# Nanobody mutants against a DUF493 domain protein

The target is a DUF493 domain-containing protein from Bacteroidota: MKDVFEGLKEKLQDQEWPAVYFFKFVCPNDNETVAKVVAHFNEESEIEYHNSRTGKYVSVSVKELMLDVDSIIDIYQKVATIKGVIAL

The starting binder is a nanobody (VHH): QLQLVESGGGLVQAGGSMRLSCAASGFTLTDYMGWHRQAPGKQRELVAKIELGLTYYDDSVKGRFTISRDNTKNTVYLQMNSLKVEDTAVYYCAALDVTFDDFDLYWGQGTQVTVSS

Co-folded model of the target and the binder:
């Protein structure tokens, strides 16, 4: 899992940090799964939810101030352990 | 109409190679594309995916299979080398449609891969 994110880390390091980062995840429409995802973000973060057209999925969009690339990668690594969640 | 169409399956001898293709129509392939397979009597399992521009492989195919995409053809591929009899399955392509903020997961019809000893 750790080597998987090296390419993303390189892409993100070309930007200046800190900055507001936009996370988007697609989750099974299941309250427990969504709660596991949002638990990794500050309560002050802007979180938006949308149901997919069929209602089978819910998107979780999060704006959060991120201090550096490593903190972004840490969130992706933690969310990657949650079954059925797709990071966009 | 939105659809994924797999092709490239068939009969191949153990140790051989095969390339599967999955063409998308009605939407543009996004950052999530995956190949799954289902052997007789088993559940569908993830084989390989592209997610956030990153590739993942199941341990059973790591080093033998390669997922890739061609954005000019709106197509994702699965190159399968050193095939084994246990790779015999129907292979399905999956992708998210994120067109117009829709994000339902779509599946192709499947293509049969049969590996003979």
């Amino acid at each position: 899992m750790k080597d998987v994110f090296e390419g993303l880390k390189e892409k993100l390091q070309d930007q200046e940090w800190p900055a507001v980062y936009f996370f988007k995840f697609v989750c099974p429409n299941d309250n427990e799964t969504v709660a596991k995802v949002v638990a990794h973000f500050n309560e002050e973060s802007e979180i938006e939810y949308h149901n997919s057209r069929t209602g089978k999925y819910v998107s979780v969009s999060v704006k959060e101030l991120m201090l550096d690339v490593d903190s972004i990668i840490d969130i992706y690594q933690k969310v990657a352990t949650i079954k059925g969640v797709i990071a966009l | 109409q939105l659809q994924l169409v797999e092709s490239g399956g068939g009969l191949v001898q153990a140790g051989g190679s095969m390339r599967l293709s999955c063409a998308a129509s009605g939407f543009t392939l996004t950052d999530y594309m995956g190949w799954h397979r289902q052997a007789p009597g088993k559940q569908r399992e993830l084989v390989a995916k592209i997610e956030l521009g990153l590739t993942y492989y199941d341990d059973s195919v790591k080093g033998r299979f390669t997922i890739s995409r061609d954005n000019t053809k709106n197509t994702v591929y699965l190159q399968m080398n050193s095939l084994k009899v246990e790779d015999t399955a129907v292979y399905y392509c999956a992708a998210l449609d994120v067109t117009f903020d829709d994000f339902d997961l779509y599946w192709g019809q499947g293509t049969q891969v049969t590996v003979s000893s």

Residues are numbered sequentially along each chain, not by an antibody scheme. The site on the target includes helical residues V4, F5, L8 and Y76, a strand surface around V26 and Y57, a polar loop carrying S52, R53 and T54, and the hydrophobic chain end, I86, A87 and L88. Below, target residues are always identified as such, and all others belong to the nanobody.

All structures and outcomes here are computed predictions, and none has been tested by experiment. Each mutant is made from the best design so far and compared with it, and a mutation carries forward only where stated.

## The chain end and the polar loop

What does L96N, in CDR3, do to the starting design?

Result: L96N is expected to reduce affinity greatly. The leucine rests against target V26 and L88, joining the strand surface to the chain end. Asparagine is similar in size but polar, and probably finds no hydrogen-bond partner among these hydrocarbon side chains. The mutant has no reliable predicted pose, so its own contacts are unknown.

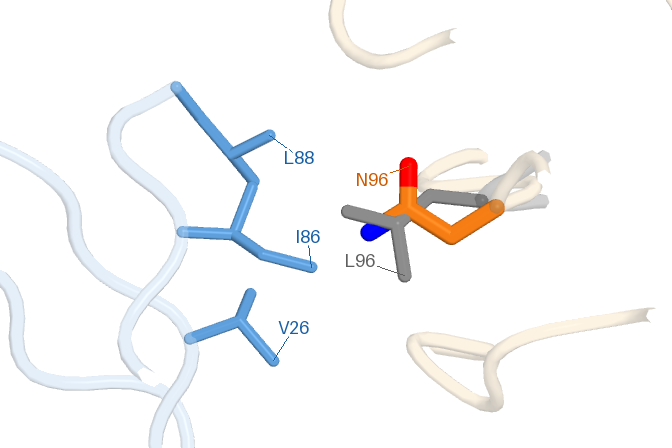
L96N is shown with target V26, I86 and L88, the old side chain in gray, the new one in orange and target residues in blue. Here and below, any dashes link polar atoms that lie close in one sampled model; the text counts only contacts that most of the models share.

How does the CDR2 mutation L52W fare?

Result: A large loss of affinity is expected. L52 sits among target Y76, A87 and L88, where a helix meets the chain end. Tryptophan is also hydrophobic, but its broad, rigid ring may not fit there. That is an inference from the leucine's surroundings, because the mutant cannot be placed with confidence.

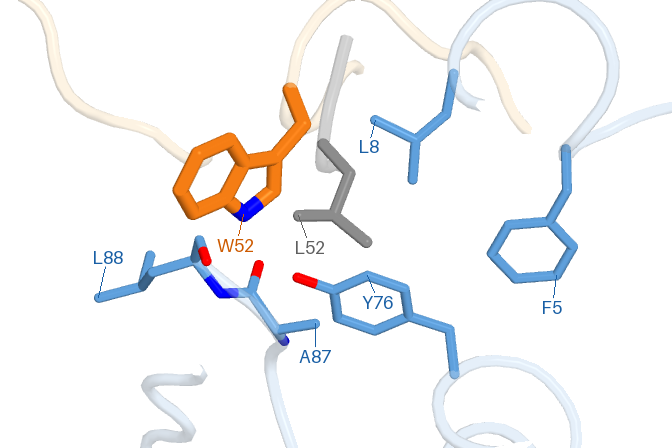
L52W is laid onto the earlier design's pose, near target Y76, A87 and L88.

What follows from Y32R in CDR1?

Result: This mutation is expected to reduce affinity sharply. Y32 lies against target I86, offering an aromatic face to a nonpolar side chain. Arginine brings flexibility and a positive charge, which plausibly suit that neighbour less well. No dependable pose emerges.

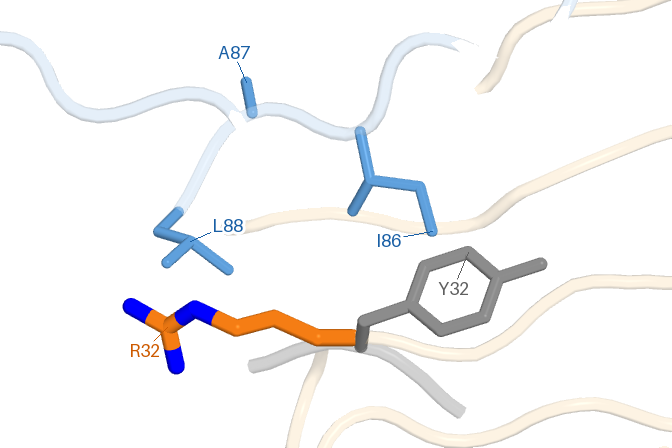
Y32R is shown beside target I86, A87 and L88.

And D104L, in CDR3?

Result: Predicted affinity falls a long way. D104 hydrogen-bonds to target S52 and T54, including the backbone of the latter. Leucine has a similar branched outline but no side-chain oxygens to accept those bonds. Their loss is the likely cause, although the mutant's placement is uncertain.

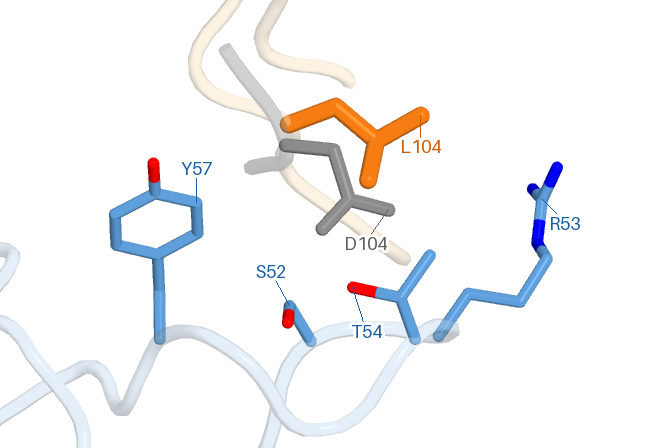
D104L is shown with target S52, R53, T54 and Y57.

What is the effect of Y32V in CDR1?

Result: Y32V is expected to reduce affinity greatly. Valine is nonpolar, like target I86, but may be too short to cover it as the tyrosine ring does. With no trustworthy pose to inspect, the tentative lesson is that hydrophobicity alone is insufficient here.

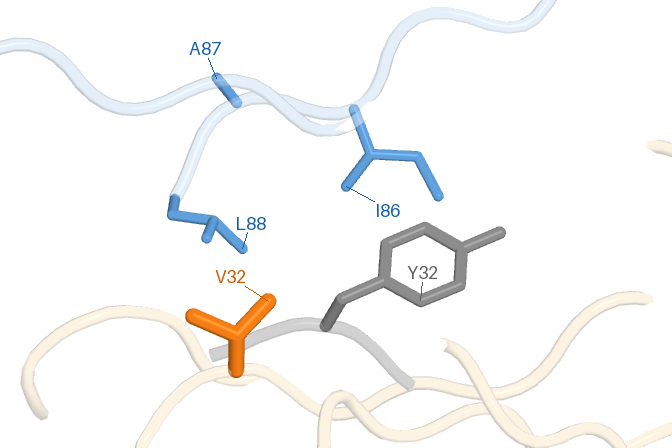
Y32V appears next to target I86, A87 and L88.

How does the isomer swap L52I, in CDR2, compare?

Result: It is expected to reduce affinity. Isoleucine keeps leucine's volume but branches closer to the backbone, which could alter the fit against target Y76, A87 and L88. The predicted complex is too uncertain to confirm this.

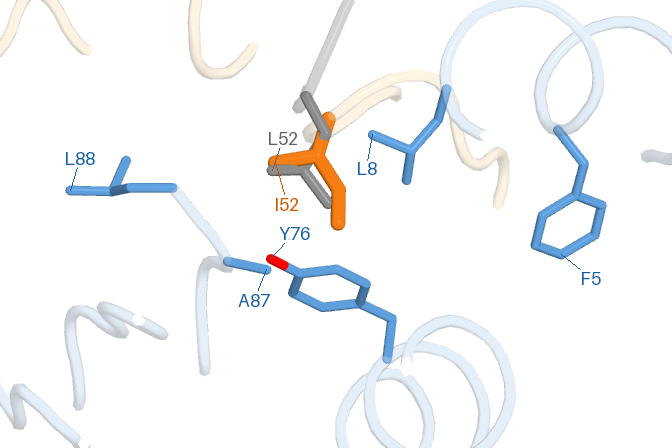
L52I is shown among target F5, L8, Y76, A87 and L88.

What happens with Y32M in CDR1?

Result: Affinity is expected to drop steeply. Methionine is longer than valine and could in principle reach target I86, yet this mutant also lacks a convincing pose. Arginine, valine and methionine all fall well short of tyrosine, suggesting that its flat ring, or perhaps its hydroxyl, matters. The starting nanobody remains the best design so far.

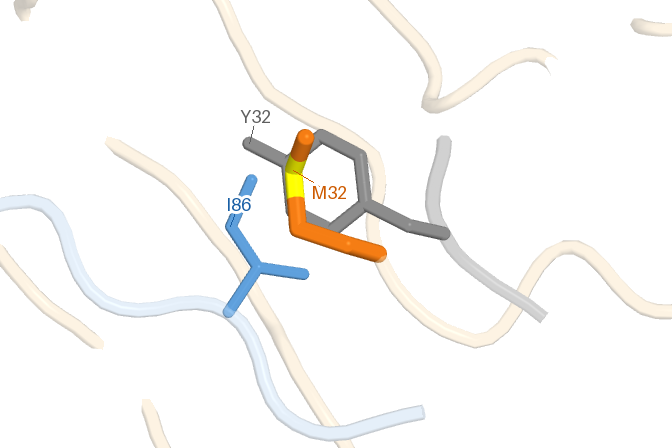
Y32M is shown with target I86.

## The first helix and the strand surface

What does removing a hydroxyl with Y56F, in CDR2, do?

Result: Y56F is expected to enhance affinity. Y56 makes no lasting contact with the target, whereas F56 settles against target V4 and F5 on the first helix. Without a hydroxyl that needs water or another polar partner, the ring is probably easier to bury on this hydrophobic patch, which the nanobody's L54 also touches. This mutant becomes the best design so far.

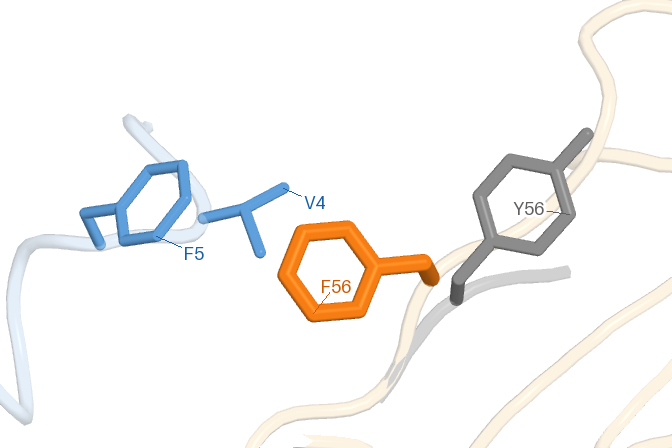
Y56F is shown beside target V4 and F5.

How does the design respond to L105F in CDR3?

Result: The mutation is expected to reduce affinity. L105 leans on target Y57, and phenylalanine keeps that contact while also reaching target I86. Elsewhere, F103 and Y106 gain hydrogen bonds to target R53, but L96 loses touch with target I86 and D104 loses its bond to target S52. The larger ring may unsettle its neighbours enough to outweigh the added contacts.

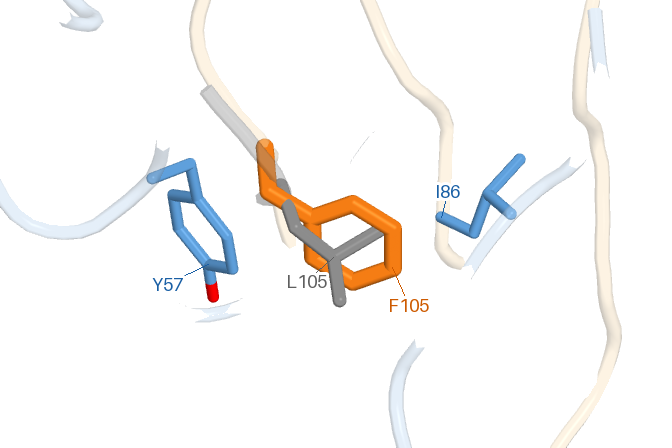
L105F is shown with target Y57 and I86.

What about L96F, also in CDR3?

Result: Weaker binding is predicted. In the best design so far, L96 touches target V26, I86 and L88, and of these F96 keeps only V26. The salt bridge from D102 to target R53 also disappears. Taken with L96N, this suggests that the position needs both a nonpolar side chain and a leucine-like shape.

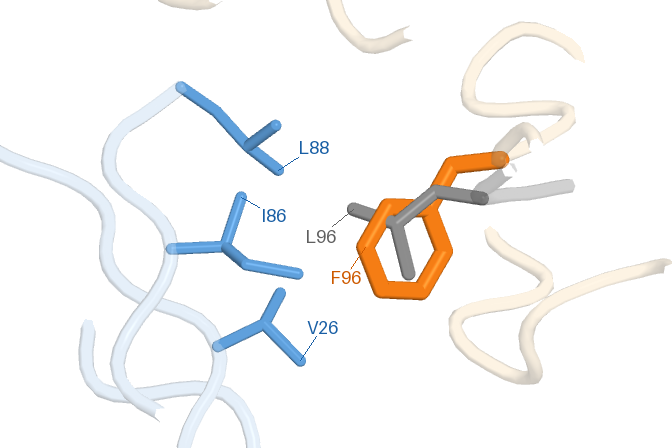
L96F appears with target V26, I86 and L88.

What comes of T55A in CDR2?

Result: Expected affinity is essentially unchanged. Threonine and alanine each only graze target V4, so the threonine's hydroxyl and methyl groups seem to contribute little to the interface. T55 is retained.

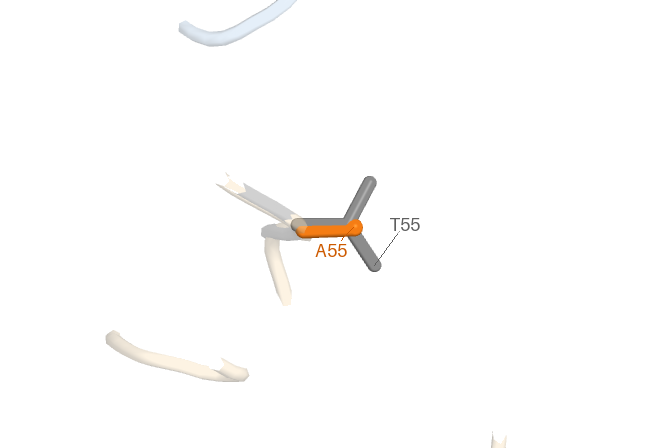
T55A is shown with no target residue close enough to be drawn.

## CDR3 along the polar loop

How does F100P affect the design?

Result: It is expected to enhance affinity. F100 merely brushes target R53 and P100 has no persistent target contact, so direct packing does not explain the gain. Around it, however, target R53 gains a salt bridge from D97, a backbone-to-backbone hydrogen bond with F103 and packing from D104, while L96 loses contact with target I86.

Proline restricts the backbone and may hold CDR3 in a shape that suits the polar loop. F100P joins Y56F in the best design so far.

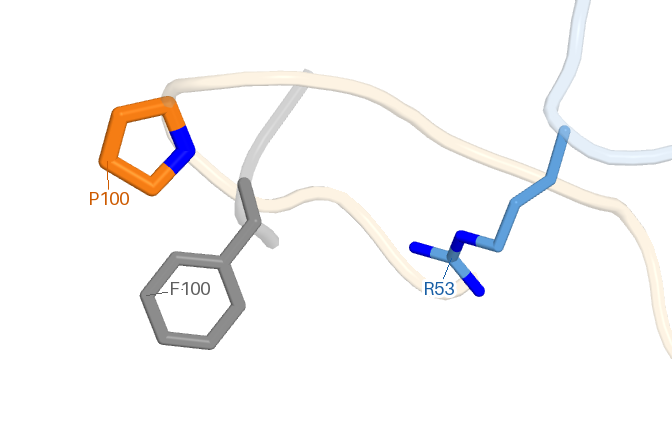
F100P is shown near target R53.

What is the outcome of D97H?

Result: Predicted affinity stays about level. Histidine gives up the aspartate's salt bridge to target R53 and finds no stable contact of its own. D102 trades its salt bridge with that arginine for a bond to its backbone, and the hydrogen bonds from F103 to target R53 and from D104 to target S52 are lost.

Meanwhile, L54 reaches target L8 and F103 reaches target H50. These gains may offset the losses, so the salt bridge at 97 appears dispensable. The mutation is not carried forward.

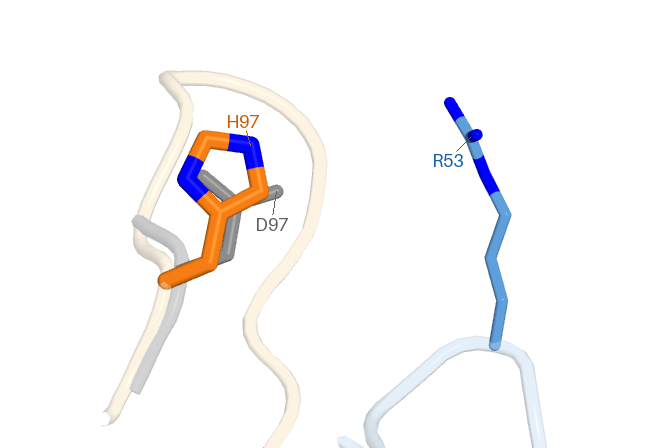
D97H is shown with target R53.

What does D104L do with Y56F and F100P in place?

Result: Here too it is expected to reduce affinity, though less severely than in the starting design. Leucine lies against target Y57 and abandons the aspartate's hydrogen bonds to target S52 and T54. Target R53 also loses its polar links to D97, F103 and Y106. New contacts from D102 to that arginine's backbone and from F103 to target H50 apparently cannot compensate.

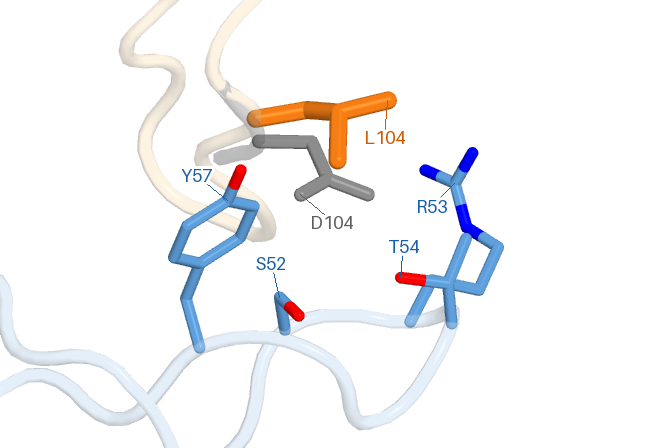
D104L is shown beside target S52, R53, T54 and Y57.

How does D104Y compare with the best design so far?

Result: Lower affinity is expected. Tyrosine rests on target T54 and Y57, but its hydroxyl does not reproduce the aspartate's hydrogen bonds, and D97, F103 and Y106 again lose their polar links to target R53. D31 gains contact with target L88, L54 with target L8, and D102 with the backbone of target R53. Even so, the polar loop seems to need a well-placed acceptor at 104 more than extra packing.

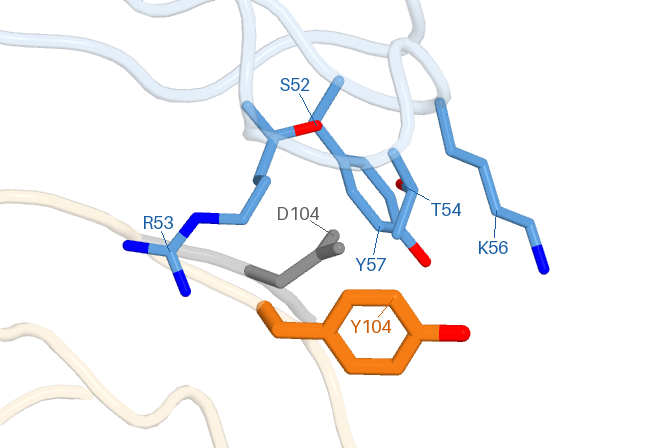
D104Y is shown with target S52, R53, T54, K56 and Y57.

## Contacts on either side of the strands

What does L52I in CDR2 do alongside Y56F and F100P?

Result: It is expected to reduce affinity greatly. Isoleucine touches target Y76, A87 and L88 just as leucine does, so its list of partners does not explain the drop. In CDR3, D97 loses its salt bridge to target R53, and D104 loses its bond to target S52 and its packing against target R53. D102 gains a bond to that arginine's backbone, and F103 a contact with target H50. The different branching may shift how the whole nanobody sits.

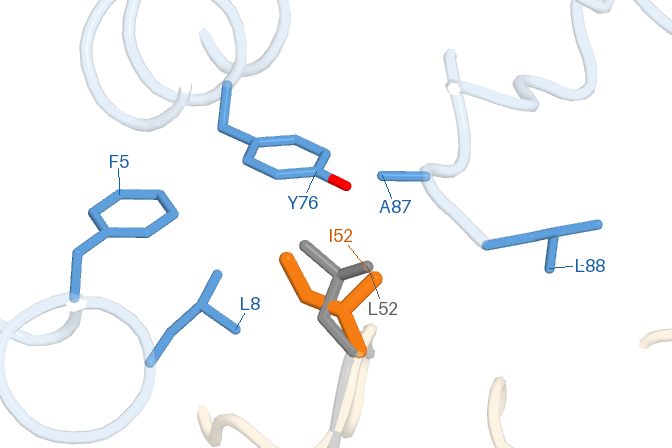
L52I appears among target F5, L8, Y76, A87 and L88.

What happens when D104E lengthens this CDR3 side chain by one carbon?

Result: D104E is expected to enhance affinity. Glutamate preserves the hydrogen bonds to target S52 and T54, adds one to the backbone of target R53, and reaches target Y57. Leucine and tyrosine also touch that ring, but sacrifice the bonds to the loop. Glutamate probably gains by combining a carboxylate with enough length to do both jobs. This mutant becomes the best design so far.

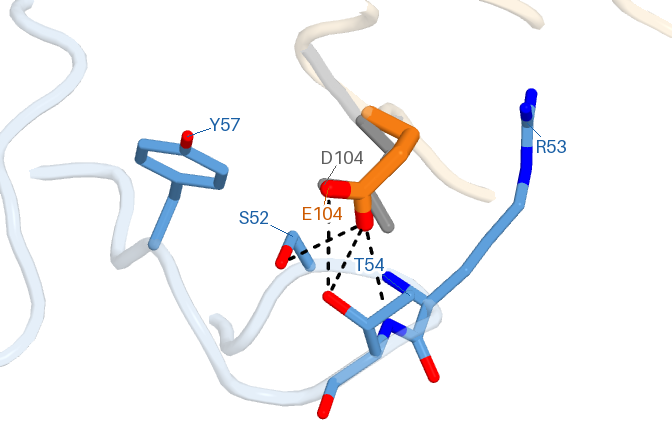
D104E is shown with target S52, R53, T54 and Y57.

What does V98I, in CDR3, change?

Result: No clear shift in affinity is expected. V98 has no consistent target contact, while the longer isoleucine reaches target L88. That residue is already met by L52 and L96, so further cover may add little. V98 is retained.

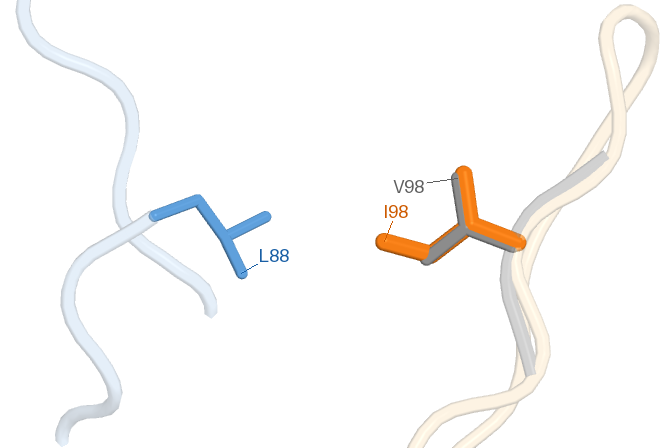
V98I is shown beside target L88.

## The whole interface

The best design overall carries Y56F, F100P and D104E, and is expected to have much higher affinity than the start. Its sequence is: QLQLVESGGGLVQAGGSMRLSCAASGFTLTDYMGWHRQAPGKQRELVAKIELGLTFYDDSVKGRFTISRDNTKNTVYLQMNSLKVEDTAVYYCAALDVTPDDFELYWGQGTQVTVSS

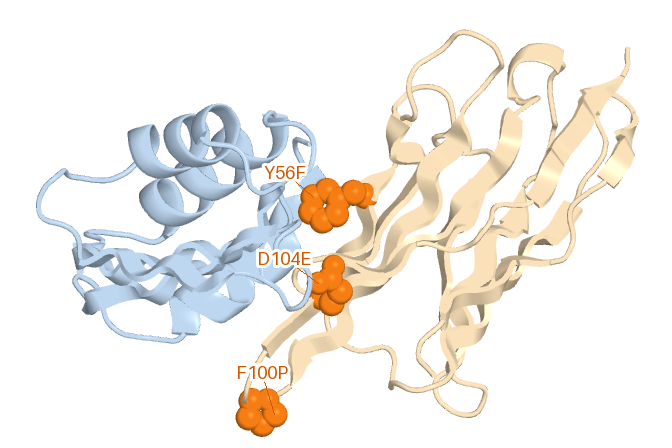
The final complex is shown with the target in pale blue, the nanobody in pale orange and the side chains that differ from the start as orange spheres.

This interface is predicted with confidence. On the target's hydrophobic surfaces, the predictions favor closely fitted side chains: Y32 against target I86, L52 among target Y76, A87 and L88, and L96 across target V26 and L88. L54 and F56 cover target V4 and F5, with phenylalanine preferred to tyrosine at 56. F103 spreads over the strand surface and E51 bonds to the backbone of target A87, while framework residues Q43 and W107 bond to target K83 and Y57, respectively. No mutant tests these four nanobody positions.

At the target's polar loop, the predictions favor a carboxylate at 104, preferably glutamate, and proline at 100, probably for the shape it gives CDR3. D97, D102 and Y106 surround target R53, although position 97, like 55 and 98, tolerates the substitution tried.

The predictions argue against replacing Y32 with a non-aromatic residue, changing the size or branching of L52, making 96 polar, putting phenylalanine at 96 or 105, or trading the hydrogen bonds at 104 for hydrophobic contact.